The binder in this study covered a largely helical surface on a replication protein from Erythrobacteraceae. Arginines, lysines and aromatic side chains there surrounded a small nonpolar patch, with loops and a strand at the margins.

Target sequence: MKQGFLRRGGANNRRDRASKHLTKRQAAMLIDATQNALDRGVGFNRFVTISWELAGIDPRDSVAATGEWIRHARDWLYRYEVPLAWVWTQERGPKLGAHCHILMHVPIELSPLFGSKPRQWARKVIERRGGLYAAGTLFTRKVSLGDSPESHPEAFDASVMGRLHYLLKCTPARLEGELGMIGRGHKPWGQSALVYGKRAAVWQDRTSRFPAGHRPATKKRQTSQMI

Starting binder, an 87-residue minibinder: MEEFSKLEFALEKIFEDILEQIEFIFKSDEEDSEELLEELLEMLKYIYEKHGPEAEELIKKFEAVVIDHLEDEIAEEILERFEEIFE

Predicted starting complex, target first:
Amino acid sequence: MKQGFLRRGGANNRRDRASKHLTKRQAAMLIDATQNALDRGVGFNRFVTISWELAGIDPRDSVAATGEWIRHARDWLYRYEVPLAWVWTQERGPKLGAHCHILMHVPIELSPLFGSKPRQWARKVIERRGGLYAAGTLFTRKVSLGDSPESHPEAFDASVMGRLHYLLKCTPARLEGELGMIGRGHKPWGQSALVYGKRAAVWQDRTSRFPAGHRPATKKRQTSQMI
Amino acid sequence: MEEFSKLEFALEKIFEDILEQIEFIFKSDEEDSEELLEELLEMLKYIYEKHGPEAEELIKKFEAVVIDHLEDEIAEEILERFEEIFE
């Protein structure tokens, strides 16, 4: 466990650290992880936004709350022997308060069962932390409406990268070109938002493997079929 | 891709998740509740068509739980939708 073991407490002491922008390293990390997920046939097909502060969660606890929510999602998928692939960013704005955006993969065969689970998990996290869940606290959407990854793989990939572009909008504008993201989304980069703690995270693929029913092991690495 | 047939290893887990979601959907008034319910009912239809007698017994148990645990108005709506699904 050389260096990968840790960065040793780097994240553990960041709860009170504030920043206004994503760094180049953070943005590159999310881009690489998203491309890796696409290449492995687990492209992020679900977008989730959770408005922690509006539900009564201290903005300094947004990272911890998001981590708790991710654990619920991971544990739920493990009931079906599916590992979870995900990325998230933290933001804060006047309408939603401190909130997170999550991109994640839900296997097509589990899509109906995912339904209200994100909200059930958000309610559990919020209530455990003394907040109050209300309808609308969580938004979720399928990342690609109507396009099948199998029949329209390029459109699916573009939709995923467009959503990722949105997650990265607090990255300095000059980096959009350096990171190959010009034209990928609708909002310009360069927004400023004061965020406490870690601004971005990706899942750690320590096994580098997914159950066979998950991989697009069909011949063509056509990275996905929806329906 | 045989998505649902690969899930038969956990039919009981699937039904448990469906029950939890129905209960949440009817209590929460989320904007997309009707769409979520329709997706769940389509999954029940698929399971019934795919797995025959095993699923039929579990679905009957599920209906009994619906009657026993949900408010009468909600239970009636669910059962009517089940009848529509299963002819």

Every structure and every change in binding described here was computed, and none was measured. The starting design met the target mainly through its first two helices and the loop between them. Each trial mutated the current lead, meaning the best design up to that point, and was compared with it.

Trial 1 made the mutation Q21→T in the binder's first helix and gave a poorer predicted binder. The glutamine had reached the target's backbone at P112, L113 and S116, hydrogen-bonded to the S116 side chain, and rested against L113 and G115. Threonine replaced all of this with a hydrogen bond to the target's Q120. Elsewhere, the binder's E20 gained a salt bridge to the target's R79, while its E30 lost a backbone hydrogen bond to the target's G136. A short, neutral side chain apparently offered too little in exchange for what glutamine had done.

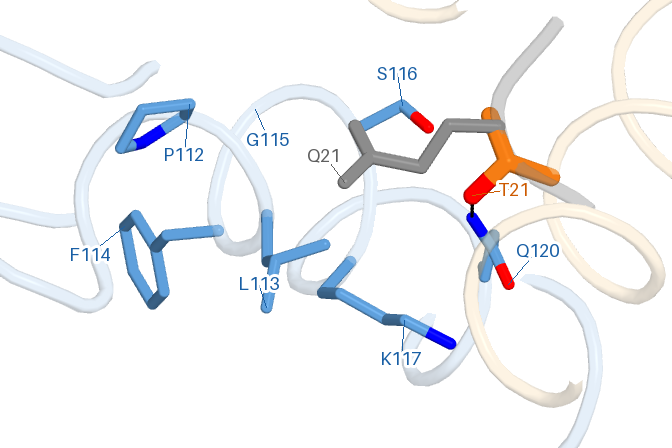
Q21→T beside target residues P112 to K117 and Q120, with the old side chain in gray, the new one in orange and the target's residues in blue. These views use one predicted model apiece and draw its polar contacts as dashes; some don't hold up in repeat predictions, and the text doesn't count them.

Trial 2 introduced E30→F in the loop after the first helix, and the variant was predicted to bind worse. Glutamate had formed a salt bridge with the target's R119, hydrogen-bonded to Y133 and the backbone of G136, and lain against R119 and A135. Phenylalanine kept only the contact with R119, and the binder shifted on the target. An aromatic ring can lie against an arginine, but it cannot replace a carboxylate's charge or hydrogen bonds, which probably helped to position this loop.

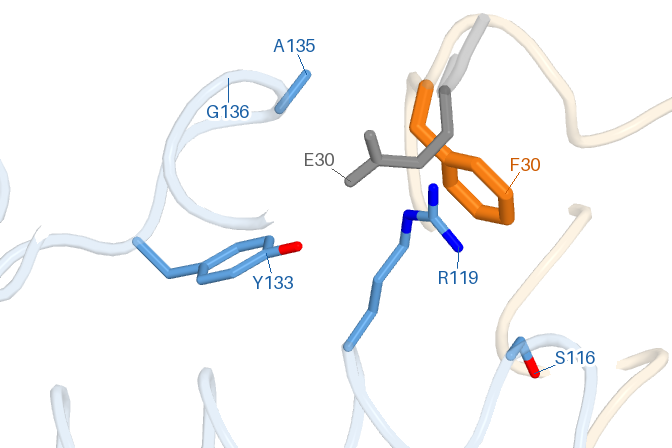
E30→F with the target's S116, R119, Y133, A135 and G136.

In trial 3, D17→K and E30→M together were expected to reduce affinity sharply. The model could not place this variant reliably, so only the old contacts offered clues. The binder's D17, in the first helix, had hydrogen-bonded to the target's W76 and Y80 and formed salt bridges with R79 and K117. Lysine would bring a positive charge between those basic residues, while methionine at position 30 would remove the charge that paired with R119. Either could have been harmful, and the trial did not separate them.

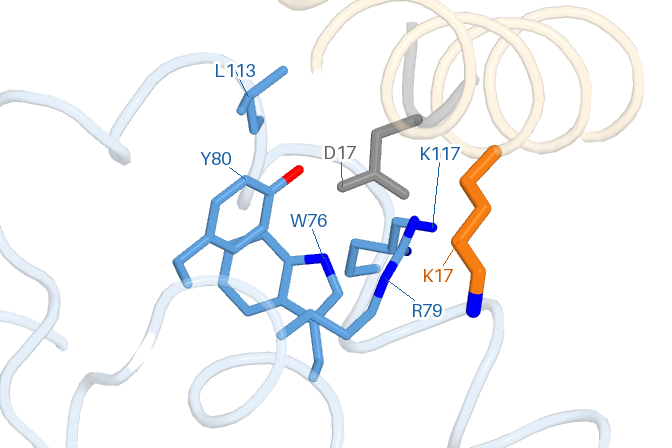
D17→K among the target's W76, R79, Y80, L113 and K117, with the variant overlaid on the earlier design's pose.

Trial 4 tested L7→I near the start of the first helix, and predicted binding was essentially unchanged. Leucine had touched the target's E109 and L110, whereas isoleucine made no consistent contact. This peripheral interaction therefore seemed dispensable. The starting design remained the current lead.

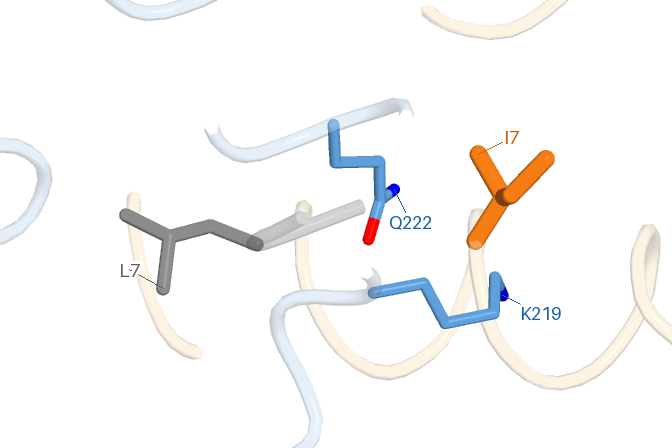
L7→I near the target's K219 and Q222, with the old binder overlaid on the new pose.

Trial 5 paired L36→H with M43→G, both in the second helix, and produced a far poorer predicted binder. The leucine had lain over the target's G115 and S116, and the methionine over P112 and L113. No dependable complex emerged for the variant. Histidine is more polar than leucine, while glycine removes a side chain altogether and tends to destabilize helices. The pair plausibly spoiled the nonpolar face of this helix, though neither mutation could be blamed individually.

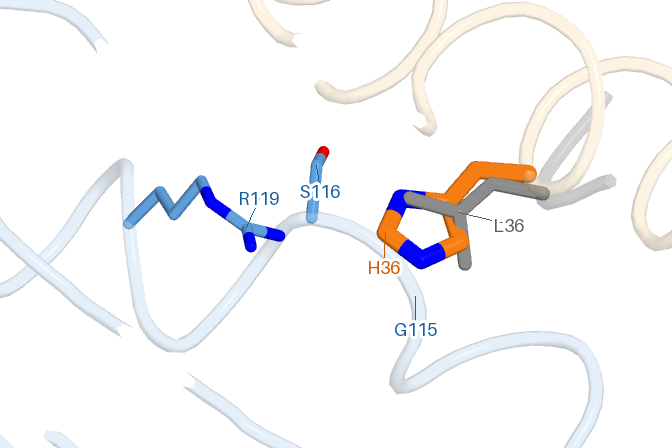
L36→H beside the target's G115, S116 and R119.

The variant in trial 6 carried D32→M and E39→D and was predicted to bind much worse. The binder's loop residue D32 had formed a salt bridge with the target's R119, and E39, in the second helix, had formed one with K142. Methionine has no charge, and aspartate keeps glutamate's charge but has a shorter reach. Both pairings may have suffered, but the variant's position was too uncertain to show it.

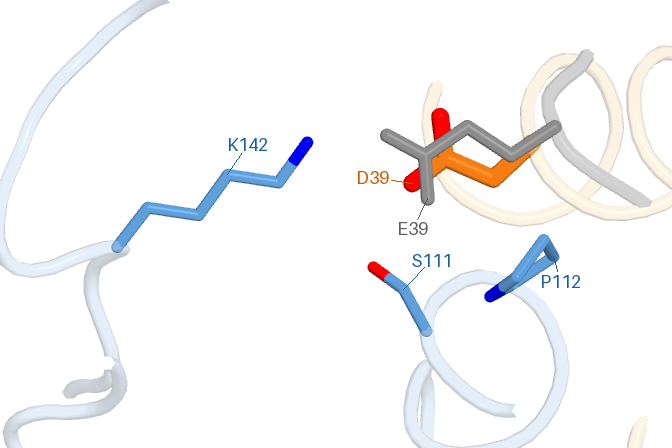
E39→D with the target's S111, P112 and K142.

Trial 7 made the single mutation F24→L, which was expected to reduce affinity greatly. Late in the first helix, the phenylalanine had nestled among the target's S116, R119, Q120 and R123. With leucine, the model found no convincing arrangement of the two proteins. A broad, flat ring can lie along long polar side chains and interact favorably with arginine's charged group. Leucine is also hydrophobic, so the result suggested that the ring's size or aromatic character mattered.

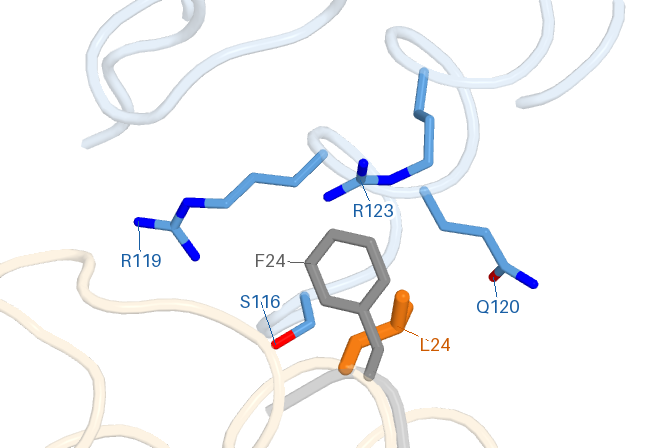
F24→L among the target's S116, R119, Q120 and R123.

With D17→N in trial 8, the design became a much poorer predicted binder. Asparagine is nearly the same shape as aspartate and can still form hydrogen bonds, but it cannot make salt bridges with the target's R79 and K117. The variant had no well-defined placement. Because so little besides charge had changed, this was good evidence that position 17 needed to be negative, a reading consistent with the lysine variant in trial 3.

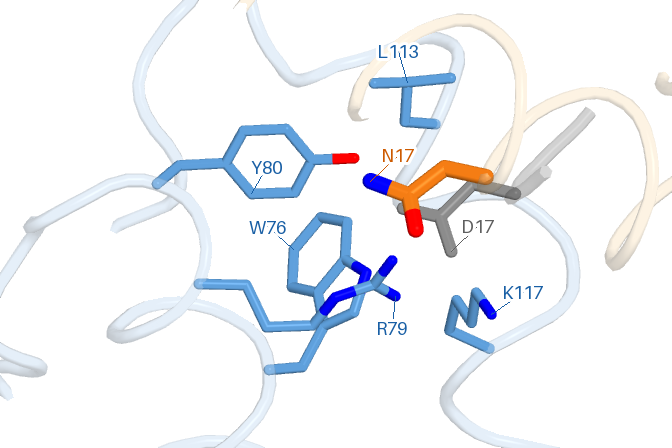
D17→N with the target's W76, R79, Y80, L113 and K117, the variant superimposed on the earlier design's pose.

Trial 9 combined E3→I with E30→K, and the result was predicted to bind far worse. E3, near the binder's N-terminus, had simply rested against the target's E109. Lysine at position 30 would put a positive charge beside the target's R119, where glutamate had made a salt bridge. Repulsion there seemed the likelier cause, given trial 2, but the modelled complex was unreliable and a contribution from position 3 could not be excluded.

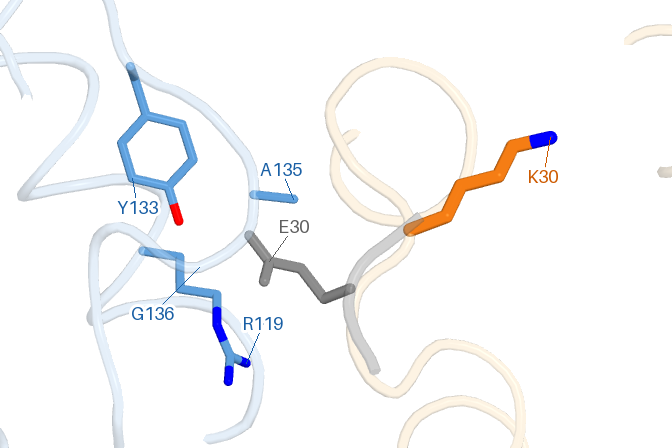
E30→K near the target's R119, Y133, A135 and G136, the variant superimposed on the earlier design's pose.

Trial 10 added a hydroxyl group to the first helix with F9→Y, a mutation expected to enhance affinity. Phenylalanine had leaned against the target's Y80, yet tyrosine made no lasting contact with the target. Instead, the binder's I14 and M43 both gained contact with I227, the last residue of the target chain shown. The benefit may have come indirectly through that extra nonpolar packing, although the contacts did not reveal how tyrosine brought it about. This variant became the current lead.

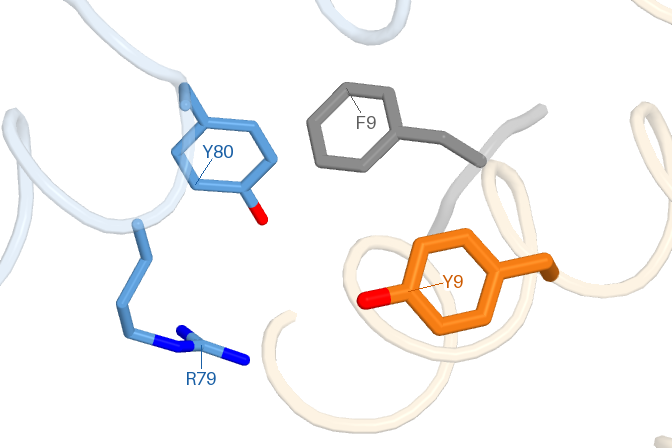
F9→Y beside the target's R79 and Y80.

Trial 11 brought K6→N and Q21→D into the first helix and yielded a better predicted binder. Position 6 only grazed the target's M226, both before and after. Aspartate at position 21 gave up glutamine's backbone hydrogen bonds, but it bonded to the target's S116 and Q120 and formed a salt bridge with K117. The binder's D17 also settled against the target's Y80, while E30 lost its bond to the G136 backbone and E39 its salt bridge to K142.

The contrast with threonine in trial 1 was instructive. Both replacements were shorter than glutamine and both reached Q120, but only aspartate kept a bond to S116 and paired with K117. That made it the more plausible source of the gain, although it was never tested without K6→N. Both mutations joined Y9 in the current lead.

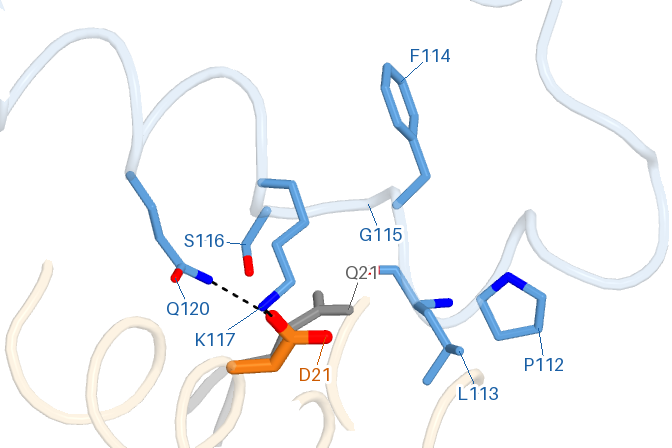
Q21→D alongside target residues P112 to K117 and Q120.

In trial 12, L36→P was expected to reduce affinity severely. Leucine had covered the target's G115 and S116, and the proline variant could not be positioned with any certainty. Proline lacks the backbone amide hydrogen that a helix uses for its internal bonds, so it may have distorted the second helix as well as removing leucine's contact. As in trial 5, the role of the side chain could not be separated from possible damage to the helix.

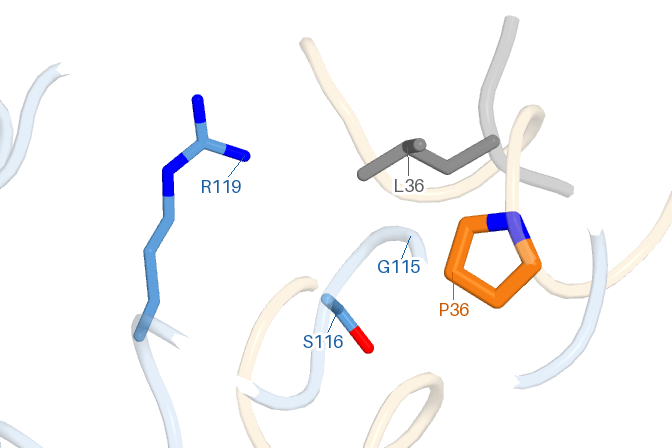
L36→P near the target's G115, S116 and R119, with the variant placed on the earlier design's pose.

Trial 13 changed the first helix by I14→T, giving a design predicted to bind much worse. Isoleucine had fitted against the target's L113 and I227, and without it the model settled on no clear binding mode. Threonine is branched in a similar way but is smaller and carries a hydroxyl. It probably covered these nonpolar residues poorly and put a polar group where it had no good partner.

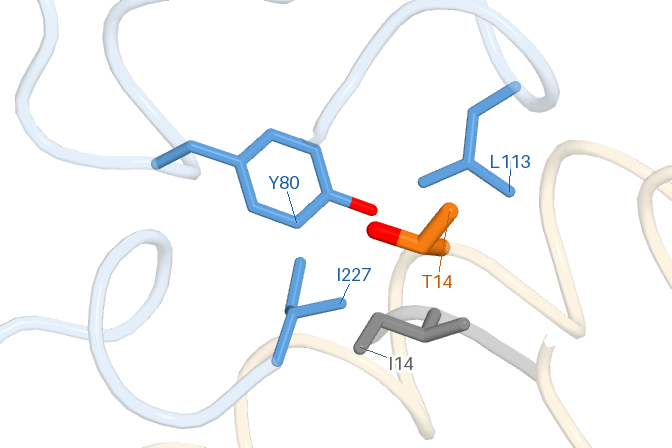
I14→T with the target's Y80, L113 and I227, the variant placed on the earlier design's pose.

The mutation in trial 14, K50→Y in the second helix, made the design a poorer predicted binder. In the current lead, this lysine lay against the target's I227 and hydrogen-bonded to its backbone. Tyrosine held no steady contact. A long, flexible side chain ending in an amine seemed better suited to reaching the end of the target chain than a rigid ring was.

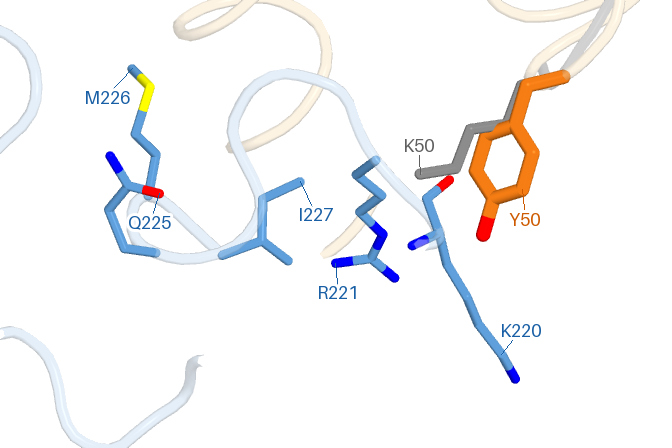
K50→Y near the target's K220, R221, Q225, M226 and I227.

Trial 15 coupled E2→W with K50→L, and this too was expected to reduce affinity. The binder's position 2 stayed clear of the target with either side chain. Leucine at position 50 lost the lysine's interactions with I227, and the binder's D17 no longer rested against the target's Y80. An effect of the tryptophan remained possible, but the loss at position 50 echoed trial 14 and suggested that a nonpolar side chain could not stand in for the lysine.

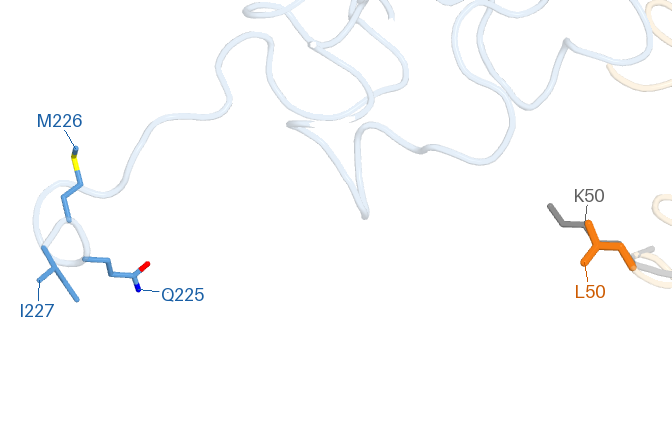
K50→L beside the target's Q225, M226 and I227.

For trial 16, the second helix received L40→F, and the variant was predicted to bind far worse. Leucine had sat against the target's L113, which the binder's I14, I18 and M43 also approached. The model gave no trustworthy structure for the new complex. Phenylalanine may have been too bulky for this shared space, disturbing either the interface or the fit between the binder's own helices.

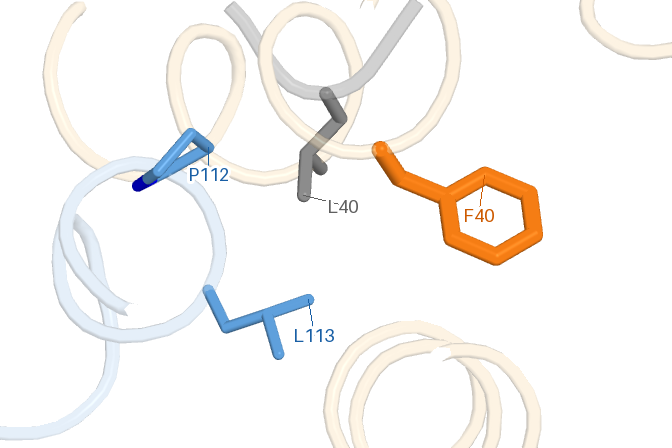
L40→F next to the target's P112 and L113, with the variant overlaid on the earlier design's pose.

Trial 17 made L79→V in the binder's fourth helix, and the design was predicted to bind better. Neither leucine nor valine had any regular contact with the target, so the interface did not explain the gain. A subtle change in the binder's internal packing was one possibility. V79 was carried forward into the current lead.

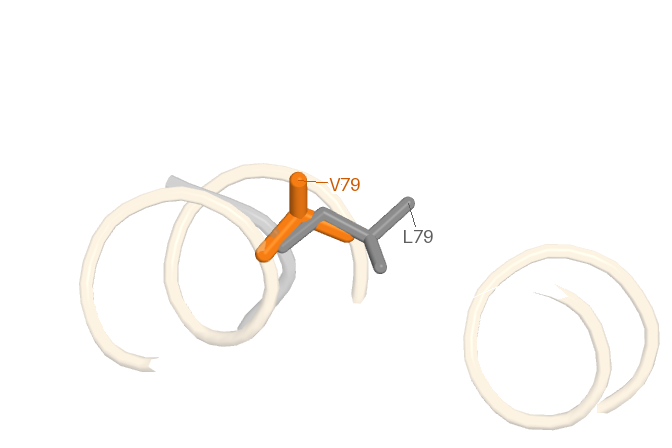
L79→V in the binder, with no target residue close enough to be drawn.

Trial 18 introduced K13→Q in the first helix and gave a far poorer predicted binder. The lysine had lain along the target's Y80 and hydrogen-bonded to the backbone of R79 and to T223, with a further backbone hydrogen bond involving Y80. The glutamine variant had no secure placement. Glutamine can also donate hydrogen bonds, but it is shorter and neutral, so lysine's reach, its charge or both were probably important.

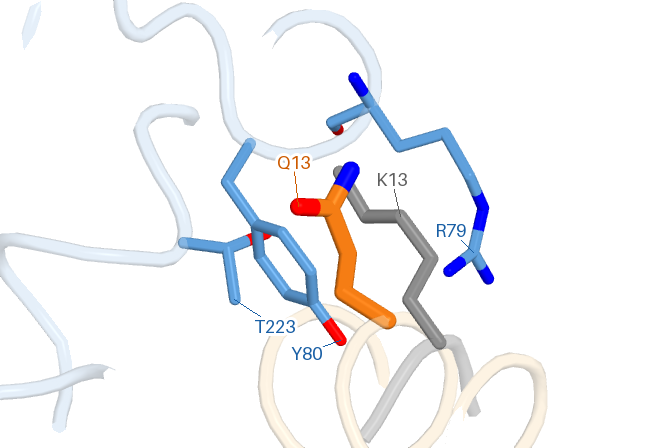
K13→Q with the target's R79, Y80 and T223, the variant overlaid on the earlier design's pose.

The best design overall came from trial 17 and carried K6→N, F9→Y, Q21→D and L79→V. It was predicted to bind far better than the starting design, and its interface was modelled with confidence. The salt bridge between its E39 and the target's K142, lost in trial 11, was present again.

Final binder: MEEFSNLEYALEKIFEDILEDIEFIFKSDEEDSEELLEELLEMLKYIYEKHGPEAEELIKKFEAVVIDHLEDEIAEEIVERFEEIFE

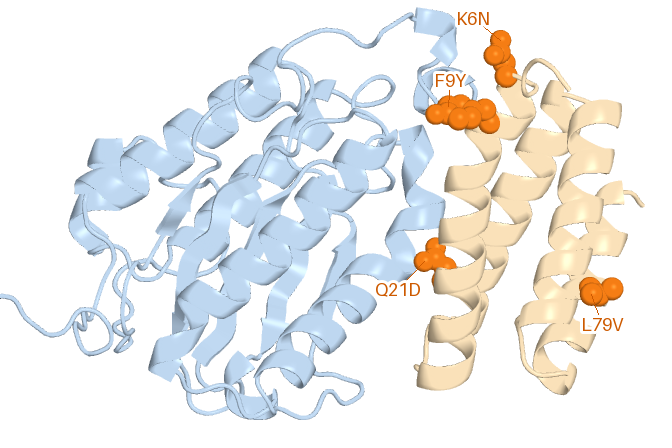
The whole final complex, with the target in pale blue, the binder in pale orange and the side chains that differ from the start as orange spheres.

Taken together, the predictions favored a binder that met this target's basic residues with well-placed acidic ones. The clearest case was the binder's D17, between the target's R79 and K117 and bonded to W76 and Y80. E30 facing R119 was also favored, as was D21 near S116, K117 and Q120, though the latter was tested only in a pair. The binder's D32 and E39 fitted the same pattern on weaker evidence. Lysine was preferred at binder positions 13 and 50, where it could reach the target's backbone.

The predictions also favored an aromatic ring at binder position 24, among the target's R119, Q120 and R123, and snug aliphatic side chains over the stretch from P112 to S116, notably I14, L36 and L40, with M43 alongside. Y9 and V79 were favored without any steady target contact of their own. The changes to avoid were neutralizing or reversing the charges at positions 17 and 30, replacing either of those lysines, putting a small neutral residue such as threonine at 21, giving up the ring at 24, adding polarity or bulk around the target's L113, and placing a helix-breaking residue in the second helix.